The target was a lumazine-binding protein from Rheinheimera, or possibly one domain of it: MKSFVLSVALLFAFNSVPAKAQSTDAELVQQVIQSAYIDGFANLVDISAMERGFHPSFEVLRLKDGNVEKTPIAHWIAGAKKRVENAAGAAPQIIYTGKYLQLDVTGSVAVSKLEVYKSDKLAYTDYLSLYKFDEGWRIVSKVSHSH

The starting binder was a nanobody, numbered here sequentially along its chain: QVQLQESGGGLVQAGGSLRLSCAASERTDSIMGMGWFRQGPGKEREFAAAIRFIRSTTYYADSVKGRFTISRDNDKNTVYLQMNSLKPDDTAVYYCAATLFYLRATLFTPDKMDYWGQGTQVTVSS

In silico complex, binder last:
């Protein structure tokens, strides 16, 4: 997006400001996934990012014995807090890395396919769905395959 | 399939400057970063500079800090390497690379790159 230049604004104490690059919706979605899911949930670097990046209605949908089991975000947040408490102040080990394979953004809807590596081993393939809410993009669902 | 095309290499006198360009054949929203590696005569391919697309964060090898600048043109899927104050030791084939990984600082290593260009020769004469 280009800023309108008001060159005459020197006469009115305004100058044209070069447009700074705006993050695309794709980049914003990837940033939400990185901060909330990888940095927050997986690596425990910033648990508060989970609350900002996951929608309260978020569920993990797991296939088990021909049925879908659902795990709500509150369960994930509680588990993450307990893991931090059990670490007794030790710095988190950053061992999970995301590899972003596909991203589709249409209007206020996005889906992302990523691989999650634990150290150098592929651990999960995840499909995340997001909506863009008034407050920004938030993750609303996850299905995945464990490797 | 993403293809990377380098340009801007050549012969330059020590103290001179060159600007390398790397264009991706198509933008994919999955590319998380691009960068430059170089391979001098008889040496291993080594990291030179990279830019992570989220927040345009840049990284440099110690050997090029202050002399090289990496930048990005979002509209053209192109990254640039401005190389100033060139030294004979900068002589190398320079390879553009792109990654689908979100990488922190020192993890810009050849094994984490998903796409490579064919390379462009930079020769710095005394």
């Amino acid at each position: 997006m280009k800023s309108f230049v008001l060159s005459v604004a020197l006469l009115f104490a305004f100058n044209s400001v070069p447009a700074k690059a705006q993050s695309t919706d794709a980049e914003l979605v990837q940033q939400v996934i990185q901060s909330a899911y990888i940095d927050g949930f997986a690596n425990l670097v910033d648990i508060s990012a989970m609350e900002r990046g996951f929608h309260p209605s978020f569920e993990v949908l797991r296939l088990k014995d021909g049925n879908v089991e659902k795990t709500p975000i509150a369960h994930w947040i509680a588990g993450a807090k307990k893991r931090v408490e059990n670490a007794a102040g030790a710095a988190p080990q950053i061992i999970y890395t995301g590899k972003y394979l596909q991203l589709d953004v249409t209007g206020s809807v996005a889906v992302s396919k990523l691989e999650v590596y634990k150290s150098d081993k592929l651990a999960y393939t995840d499909y995340l769905s997001l909506y863009k809410f008034d407050e920004g993009w938030r993750i609303v669902s996850k299905v995945s395959h464990s490797h | 399939q993403v293809q990377l095309q380098e340009s801007g290499g050549g012969l330059v006198q020590a103290g001179g400057s060159l600007r390398l360009s790397c264009a991706a054949s198509e933008r994919t929203d999955s590319i998380m970063g691009m960068g430059w590696f170089r391979q001098g005569p008889g040496k291993e391919r080594e990291f030179a500079a990279a830019i992570r697309f989220i927040r345009s964060t840049t990284y440099y090898a110690d050997s090029v800090k202050g002399r090289f600048t990496i930048s990005r043109d979002n509209d053209k899927n192109t990254v640039y390497l401005q190389m100033n104050s060139l030294k004979p030791d900068d002589t190398a084939v320079y390879y553009c690379a792109a990654t689908l990984f979100y990488l922190r600082a020192t993890l810009f290593t050849p094994d984490k790159m998903d796409y490579w260009g064919q390379g462009t020769q930079v020769t710095v004469s005394s």

The site combined a helical face of the target, including Glu27, Gln30, Gln34 and Asp39, with a strand running from Thr97 to Leu103. The binder's CDR1 spanned helix and strand, CDR2 met the helix, and CDR3 paired with the strand through backbone hydrogen bonds. All structures and changes in binding were computed, not measured. Each round mutated the best design so far, termed the template.

## Round 1: CDR3 positions 101 and 104

Predicted affinity following Phe101Trp+Arg104Tyr turned out higher. Trp101 lay against target Thr97, Lys99 and Tyr117, as phenylalanine had, but offered a broader ring. Tyr104 exchanged arginine's salt bridge to target Asp39 for a hydrogen bond and added packing against target Ile94. The extra aromatic surface may have outweighed the loss of that bridge and of another, from binder Lys112 to target Asp120. Both mutations entered the template.

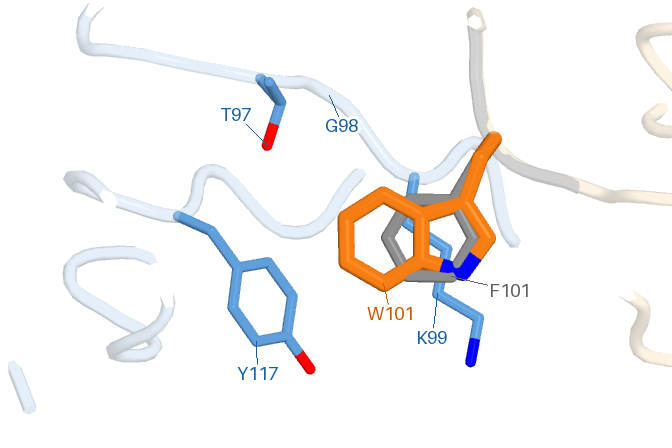
Phe101Trp near target Thr97, Lys99 and Tyr117, with the old binder overlaid on the new pose, the old side chain gray, the new one orange and target residues blue. The close-ups each come from a single predicted structure, whose polar contacts are dashed; the text counts only contacts that most of the models share.

## Round 2: CDR1 positions 29 and 30

Asp29Asn+Ser30Thr was expected to raise affinity further. Asn29 kept aspartate's contacts with target Ala26, Gln30 and Leu103, and added a hydrogen bond to the Leu103 backbone, which an amide can donate and a carboxylate cannot. Thr30 gave up serine's hydrogen bond to the target Leu101 backbone but, with its extra methyl group, packed along the strand from Tyr100 to Leu103. Either could explain the gain, and both were carried forward.

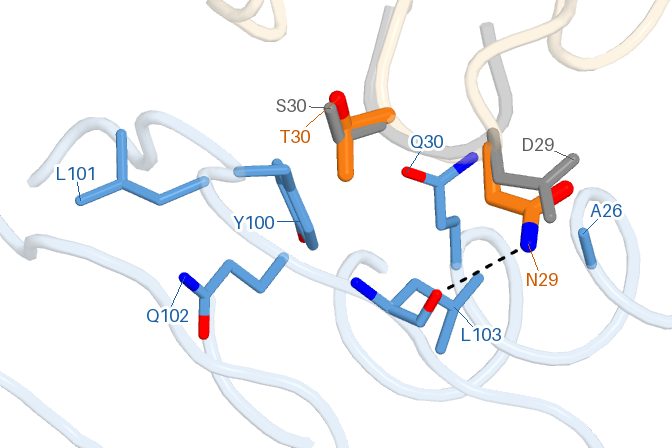
Asp29Asn+Ser30Thr beside target Ala26, Gln30 and Tyr100 to Leu103.

## Round 3: positions 54 and 104

Following Ile54Leu+Tyr104Asp, the target was predicted to be bound far more weakly than by the template. No reliable complex emerged. In the template, Ile54 of CDR2 rested on target Gln30 and Gln31, while Tyr104 hydrogen-bonded to both Gln34 and Asp39. Aspartate would remove the ring and bring a negative charge near target Asp39, a plausible cause, although the leucine may have contributed.

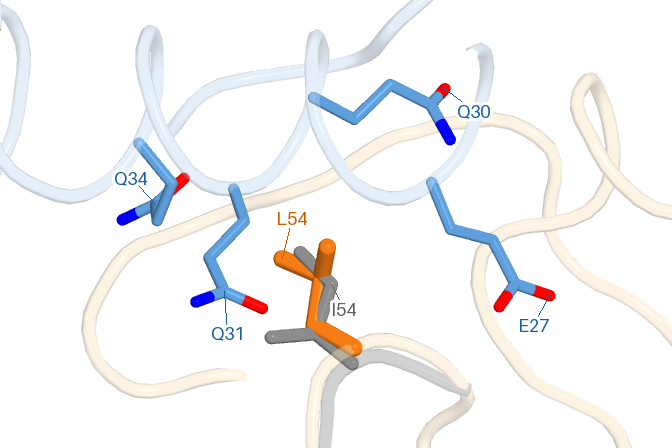
Ile54Leu, overlaid on the template's pose, near target Glu27, Gln30, Gln31 and Gln34.

## Round 4: CDR3 positions 104 and 114

Computed affinity following Tyr104Phe+Asp114Gly was much lower. The variant could not be placed with confidence. Phenylalanine lacked the hydroxyl suited to target Gln34 and Asp39, and glycine could not replace aspartate's salt bridge to target Lys99. Two polar anchors were thus removed at once, and their shares could not be separated.

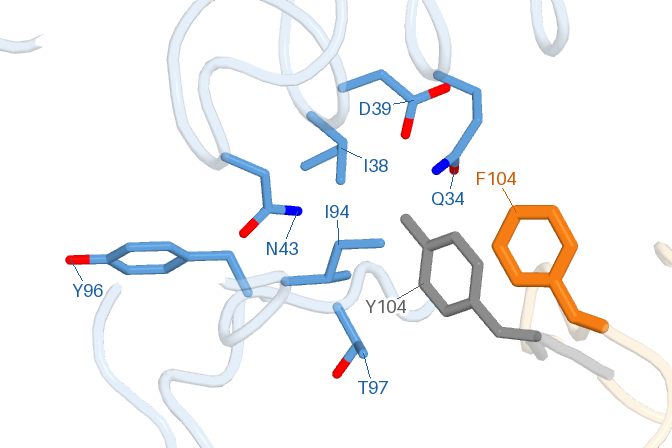
Tyr104Phe near target Gln34, Ile38, Asp39 and Ile94.

## Round 5: CDR3 positions 100 and 114

Leu100Pro+Asp114Ala was expected to lower affinity sharply. The model again found no dependable pose. Binder Leu100 had packed against target Lys99 and paired its backbone with target Tyr100. Proline, which has no amide hydrogen and restricts the backbone, probably suited that pairing poorly, while alanine removed the charge facing Lys99.

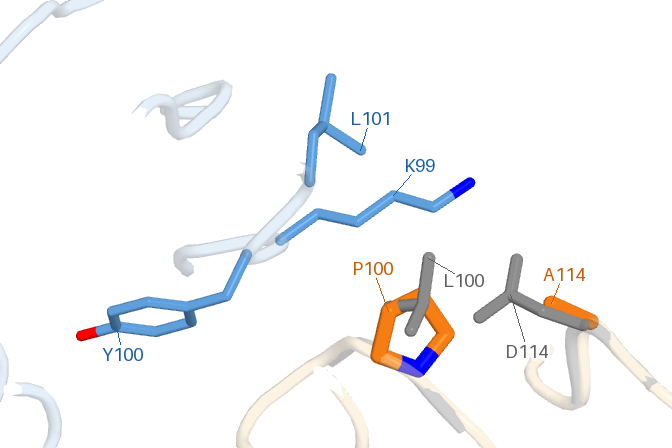
Leu100Pro+Asp114Ala, overlaid on the template's pose, beside target Lys99, Tyr100 and Leu101.

## Round 6: CDR3 positions 101 and 114

Following Trp101Asp+Asp114Trp, modelled binding was far poorer than the template's. The pose was too uncertain to assign contacts. The exchange put a small carboxylate where a ring had covered target Thr97, Lys99 and Tyr117, and a bulky neutral ring where the salt bridge had been. Both residues seemed to matter for their placement around target Lys99, as keeping the same pair in the loop was not enough.

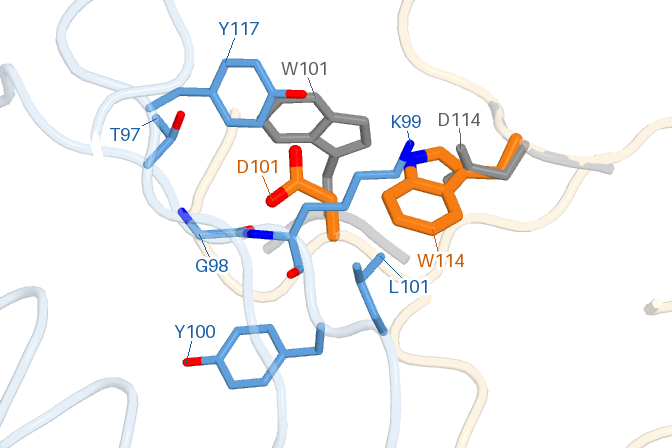
Trp101Asp+Asp114Trp, overlaid on the template's pose, near target Thr97, Lys99 and Tyr117.

## Round 7: CDR3 positions 101 and 114 again

Predicted affinity following Trp101Phe+Asp114Asn fell steeply. Phe101 retained target Lys99 and Tyr117 but lost Thr97, and Asn114 only grazed Lys99. Binder Thr30 also slipped off target Leu103. Because asparagine keeps aspartate's shape without its charge, the result suggested a role for the salt bridge, though the smaller ring could share responsibility.

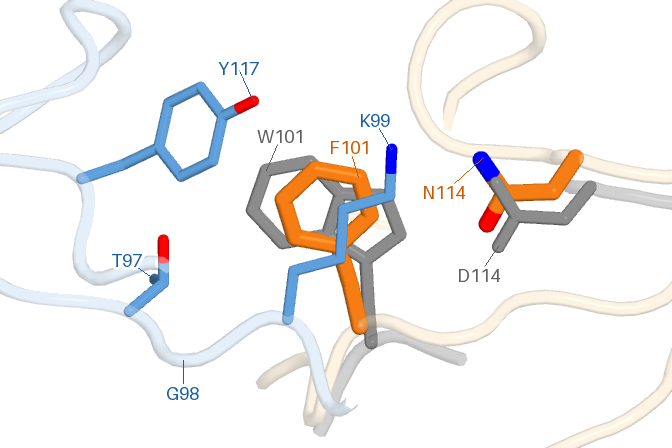
Trp101Phe+Asp114Asn with target Thr97, Gly98, Lys99 and Tyr117.

## Round 8: CDR3 positions 102 and 104

Tyr102Asn+Tyr104Phe was expected to weaken binding greatly. Binder Tyr102 had leaned on target Gln34 and paired its backbone with Gly98. Asn102 still touched Gln34 and hydrogen-bonded to it, but the backbone pairing disappeared. Phe104 made no lasting contact, even with target Ile94, suggesting that tyrosine's hydroxyl had helped hold the ring in place.

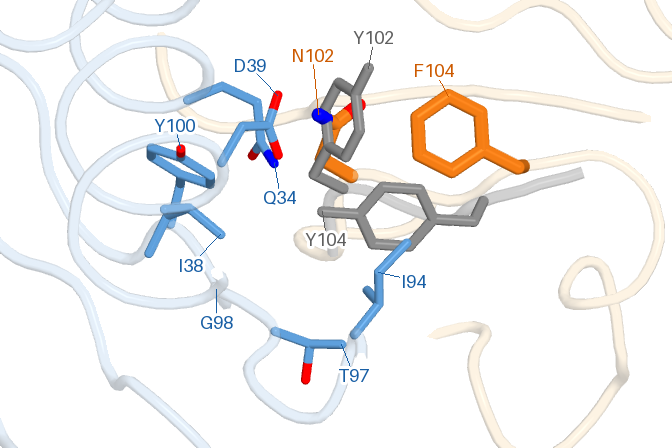
Tyr102Asn+Tyr104Phe near target Gln34, Asp39, Ile94 and Gly98.

## Round 9: CDR1 positions 30 and 32

Following Thr30Ser+Met32Thr, the target was predicted to be bound less well than by the template. Ser30 hydrogen-bonded to the target backbone from Leu101 to Leu103, but kept packing only against Tyr100. Methionine's long, flexible side chain had reached target Gln30 and Tyr100, which the shorter Thr32 scarcely met. The added hydrogen bonds apparently did not repay the lost packing.

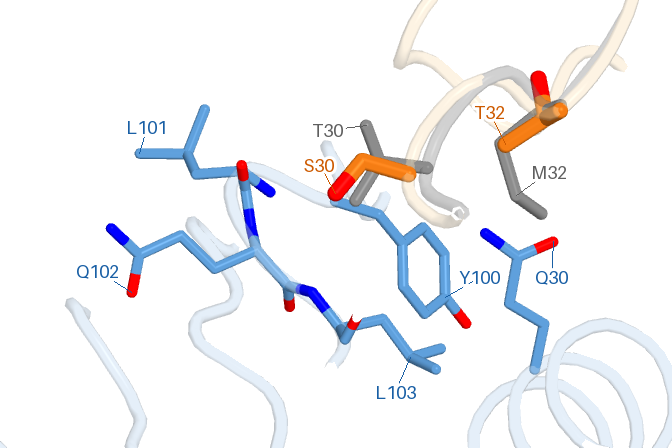
Thr30Ser+Met32Thr beside target Gln30 and Tyr100 to Leu103.

## Round 10: positions 30 and 104

Computed affinity following Thr30Ser+Tyr104Lys was lower. Ser30 again formed hydrogen bonds to the target backbone but no longer reached Leu103, while binder Leu100 gained contact with target Leu101. Lys104 found no stable partner, although its charge might have suited target Asp39, as the original arginine's had. Positive charge alone therefore appeared insufficient to replace tyrosine.

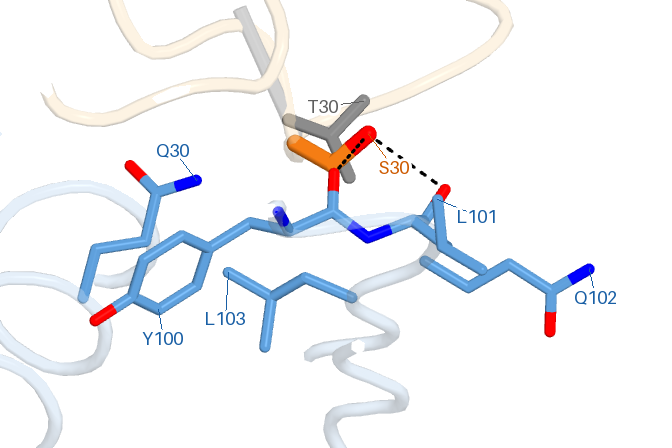
Thr30Ser beside target Gln30 and Tyr100 to Leu103.

## Round 11: positions 30 and 56

Thr30Ile+Ser56Tyr was expected to leave affinity essentially intact. Ile30 packed against target Leu101 and Gln102 only, whereas Tyr56 in CDR2 reached target Lys20, where serine had made no consistent contact. Binder Ile54 also met target Glu27, and framework Lys76 gained a salt bridge to Glu27 and a hydrogen bond to the Gln22 backbone. Gains and losses may have cancelled, and the template was retained.

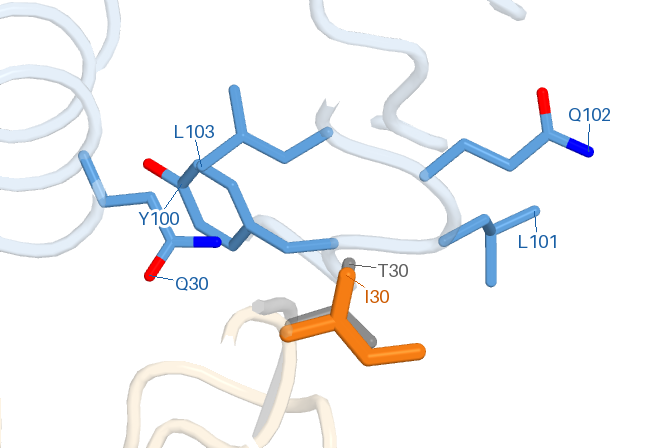
Thr30Ile beside target Gln30 and Tyr100 to Leu103.

## Round 12: CDR3 positions 100 and 104

Following Leu100Trp+Tyr104Trp, predicted binding was much weaker than the template's. No trustworthy pose was obtained. Tryptophan may have been too bulky beside target Lys99, or unable to reproduce tyrosine's hydrogen bonds to target Gln34 and Asp39, but neither explanation could be checked.

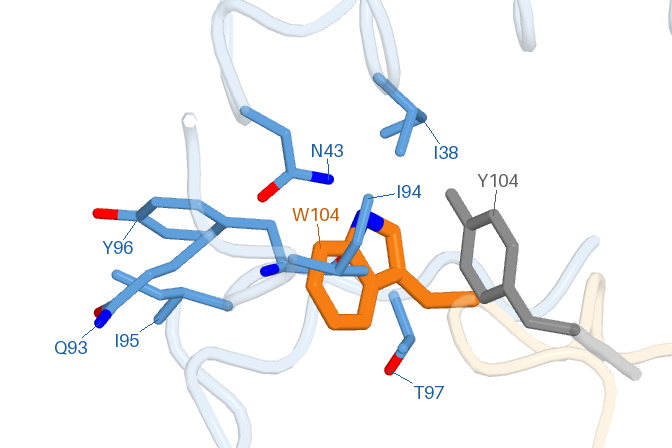
Tyr104Trp, overlaid on the template's pose, near target Ile38, Asn43, Ile94 and Thr97.

## Round 13: CDR3 positions 100 and 114 again

Modelled affinity following Leu100Asn+Asp114Trp dropped markedly. Asn100 preserved leucine's packing on target Lys99 and its backbone pairing with Tyr100, but Trp114 did not engage the target. Binder Tyr104 gained target Thr97, and binder Thr30 lost Leu103. The missing salt bridge was the clearest defect, though a polar side chain at position 100 may also have been costly.

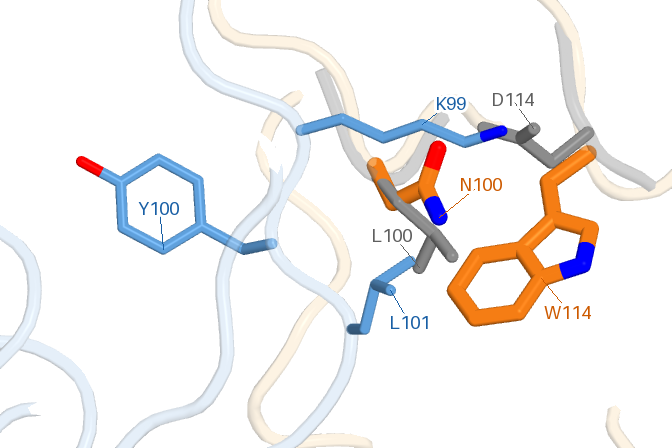
Leu100Asn+Asp114Trp beside target Lys99, Tyr100 and Leu101.

## Round 14: positions 53 and 100

Phe53His+Leu100Val was expected to reduce affinity substantially. In CDR2, Phe53 had only brushed target Glu27, and histidine made no persistent contact. Val100 kept the backbone pairing and packed against both target Lys99 and Tyr100, while binder Thr30 again lost Leu103. These modest differences did not explain so large a decline.

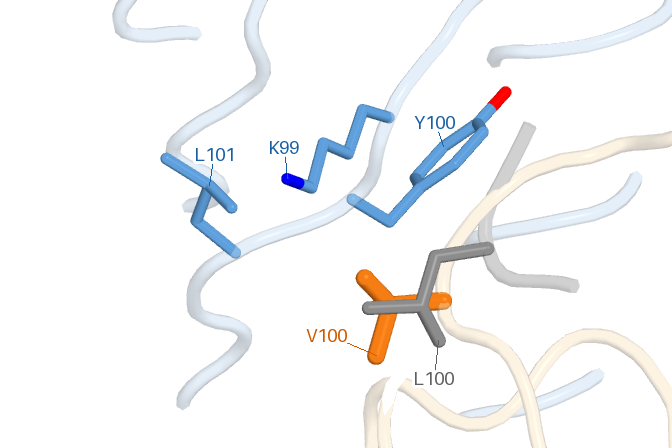
Leu100Val beside target Lys99, Tyr100 and Leu101.

## Round 15: positions 53 and 102

Following Phe53Lys+Tyr102Asn, the target was predicted to be bound far less tightly than by the template. Lys53 packed against target Glu27 and Gln30 and hydrogen-bonded to the latter, but the pose shifted. Asn102 bonded to target Gln34 and, as in round 8, lost the pairing with Gly98. Binder Ile54 moved from target Gln30 to Gln34, and Tyr104 lost both hydrogen bonds. The new helix contacts seemed poor compensation for CDR3's lost anchors.

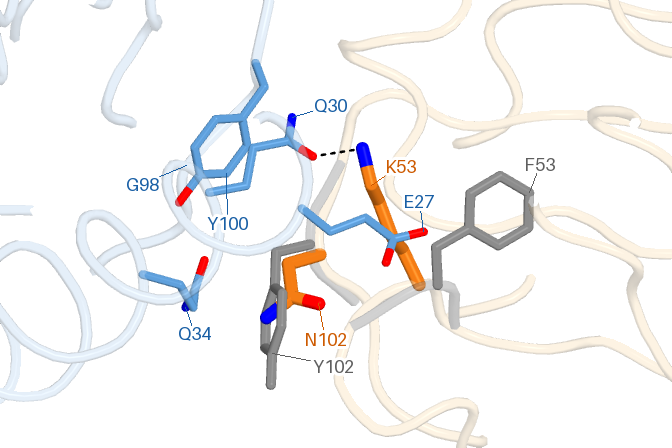
Phe53Lys+Tyr102Asn near target Glu27, Gln30, Gln34 and Gly98.

## The resulting design

The best design was that of round 2, carrying Asp29Asn+Ser30Thr+Phe101Trp+Arg104Tyr: QVQLQESGGGLVQAGGSLRLSCAASERTNTIMGMGWFRQGPGKEREFAAAIRFIRSTTYYADSVKGRFTISRDNDKNTVYLQMNSLKPDDTAVYYCAATLWYLYATLFTPDKMDYWGQGTQVTVSS

It was predicted to bind better than the starting nanobody, with a confidently modelled interface. Its Lys112 once more formed a salt bridge with target Asp120, and framework Arg72 and Asn74 engaged target Glu27 and the Gln22 backbone, respectively.

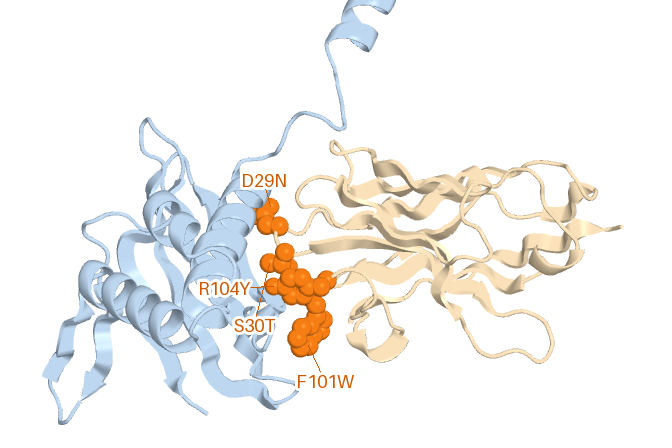
The final complex, with the target pale blue, the binder pale orange and side chains differing from the start as orange spheres.

## What the predictions favored

Because mutations came in pairs, preferences at single positions remained inferences. The predictions favored a CDR3 that paired with the target strand through Leu100 and Tyr102 and flanked target Lys99 with a broad aromatic ring at binder position 101 and a carboxylate at 114. At binder position 104 they favored tyrosine, which combined hydrogen bonds to target Gln34 and Asp39 with packing on Ile94. In CDR1 they favored an amide donor at 29, threonine at 30 (with isoleucine tolerated alongside Tyr56) and a long hydrophobic side chain at 32, while Ile54 in CDR2 covered the helix.

Every variant that replaced binder Leu100, Tyr102, Tyr104 or Asp114 was predicted to bind worse, as were those altering Phe53. The predictions thus argued against removing the charge facing target Lys99, placing an acid near target Asp39, disturbing the backbone pairing, or trading close packing for additional hydrogen bonds.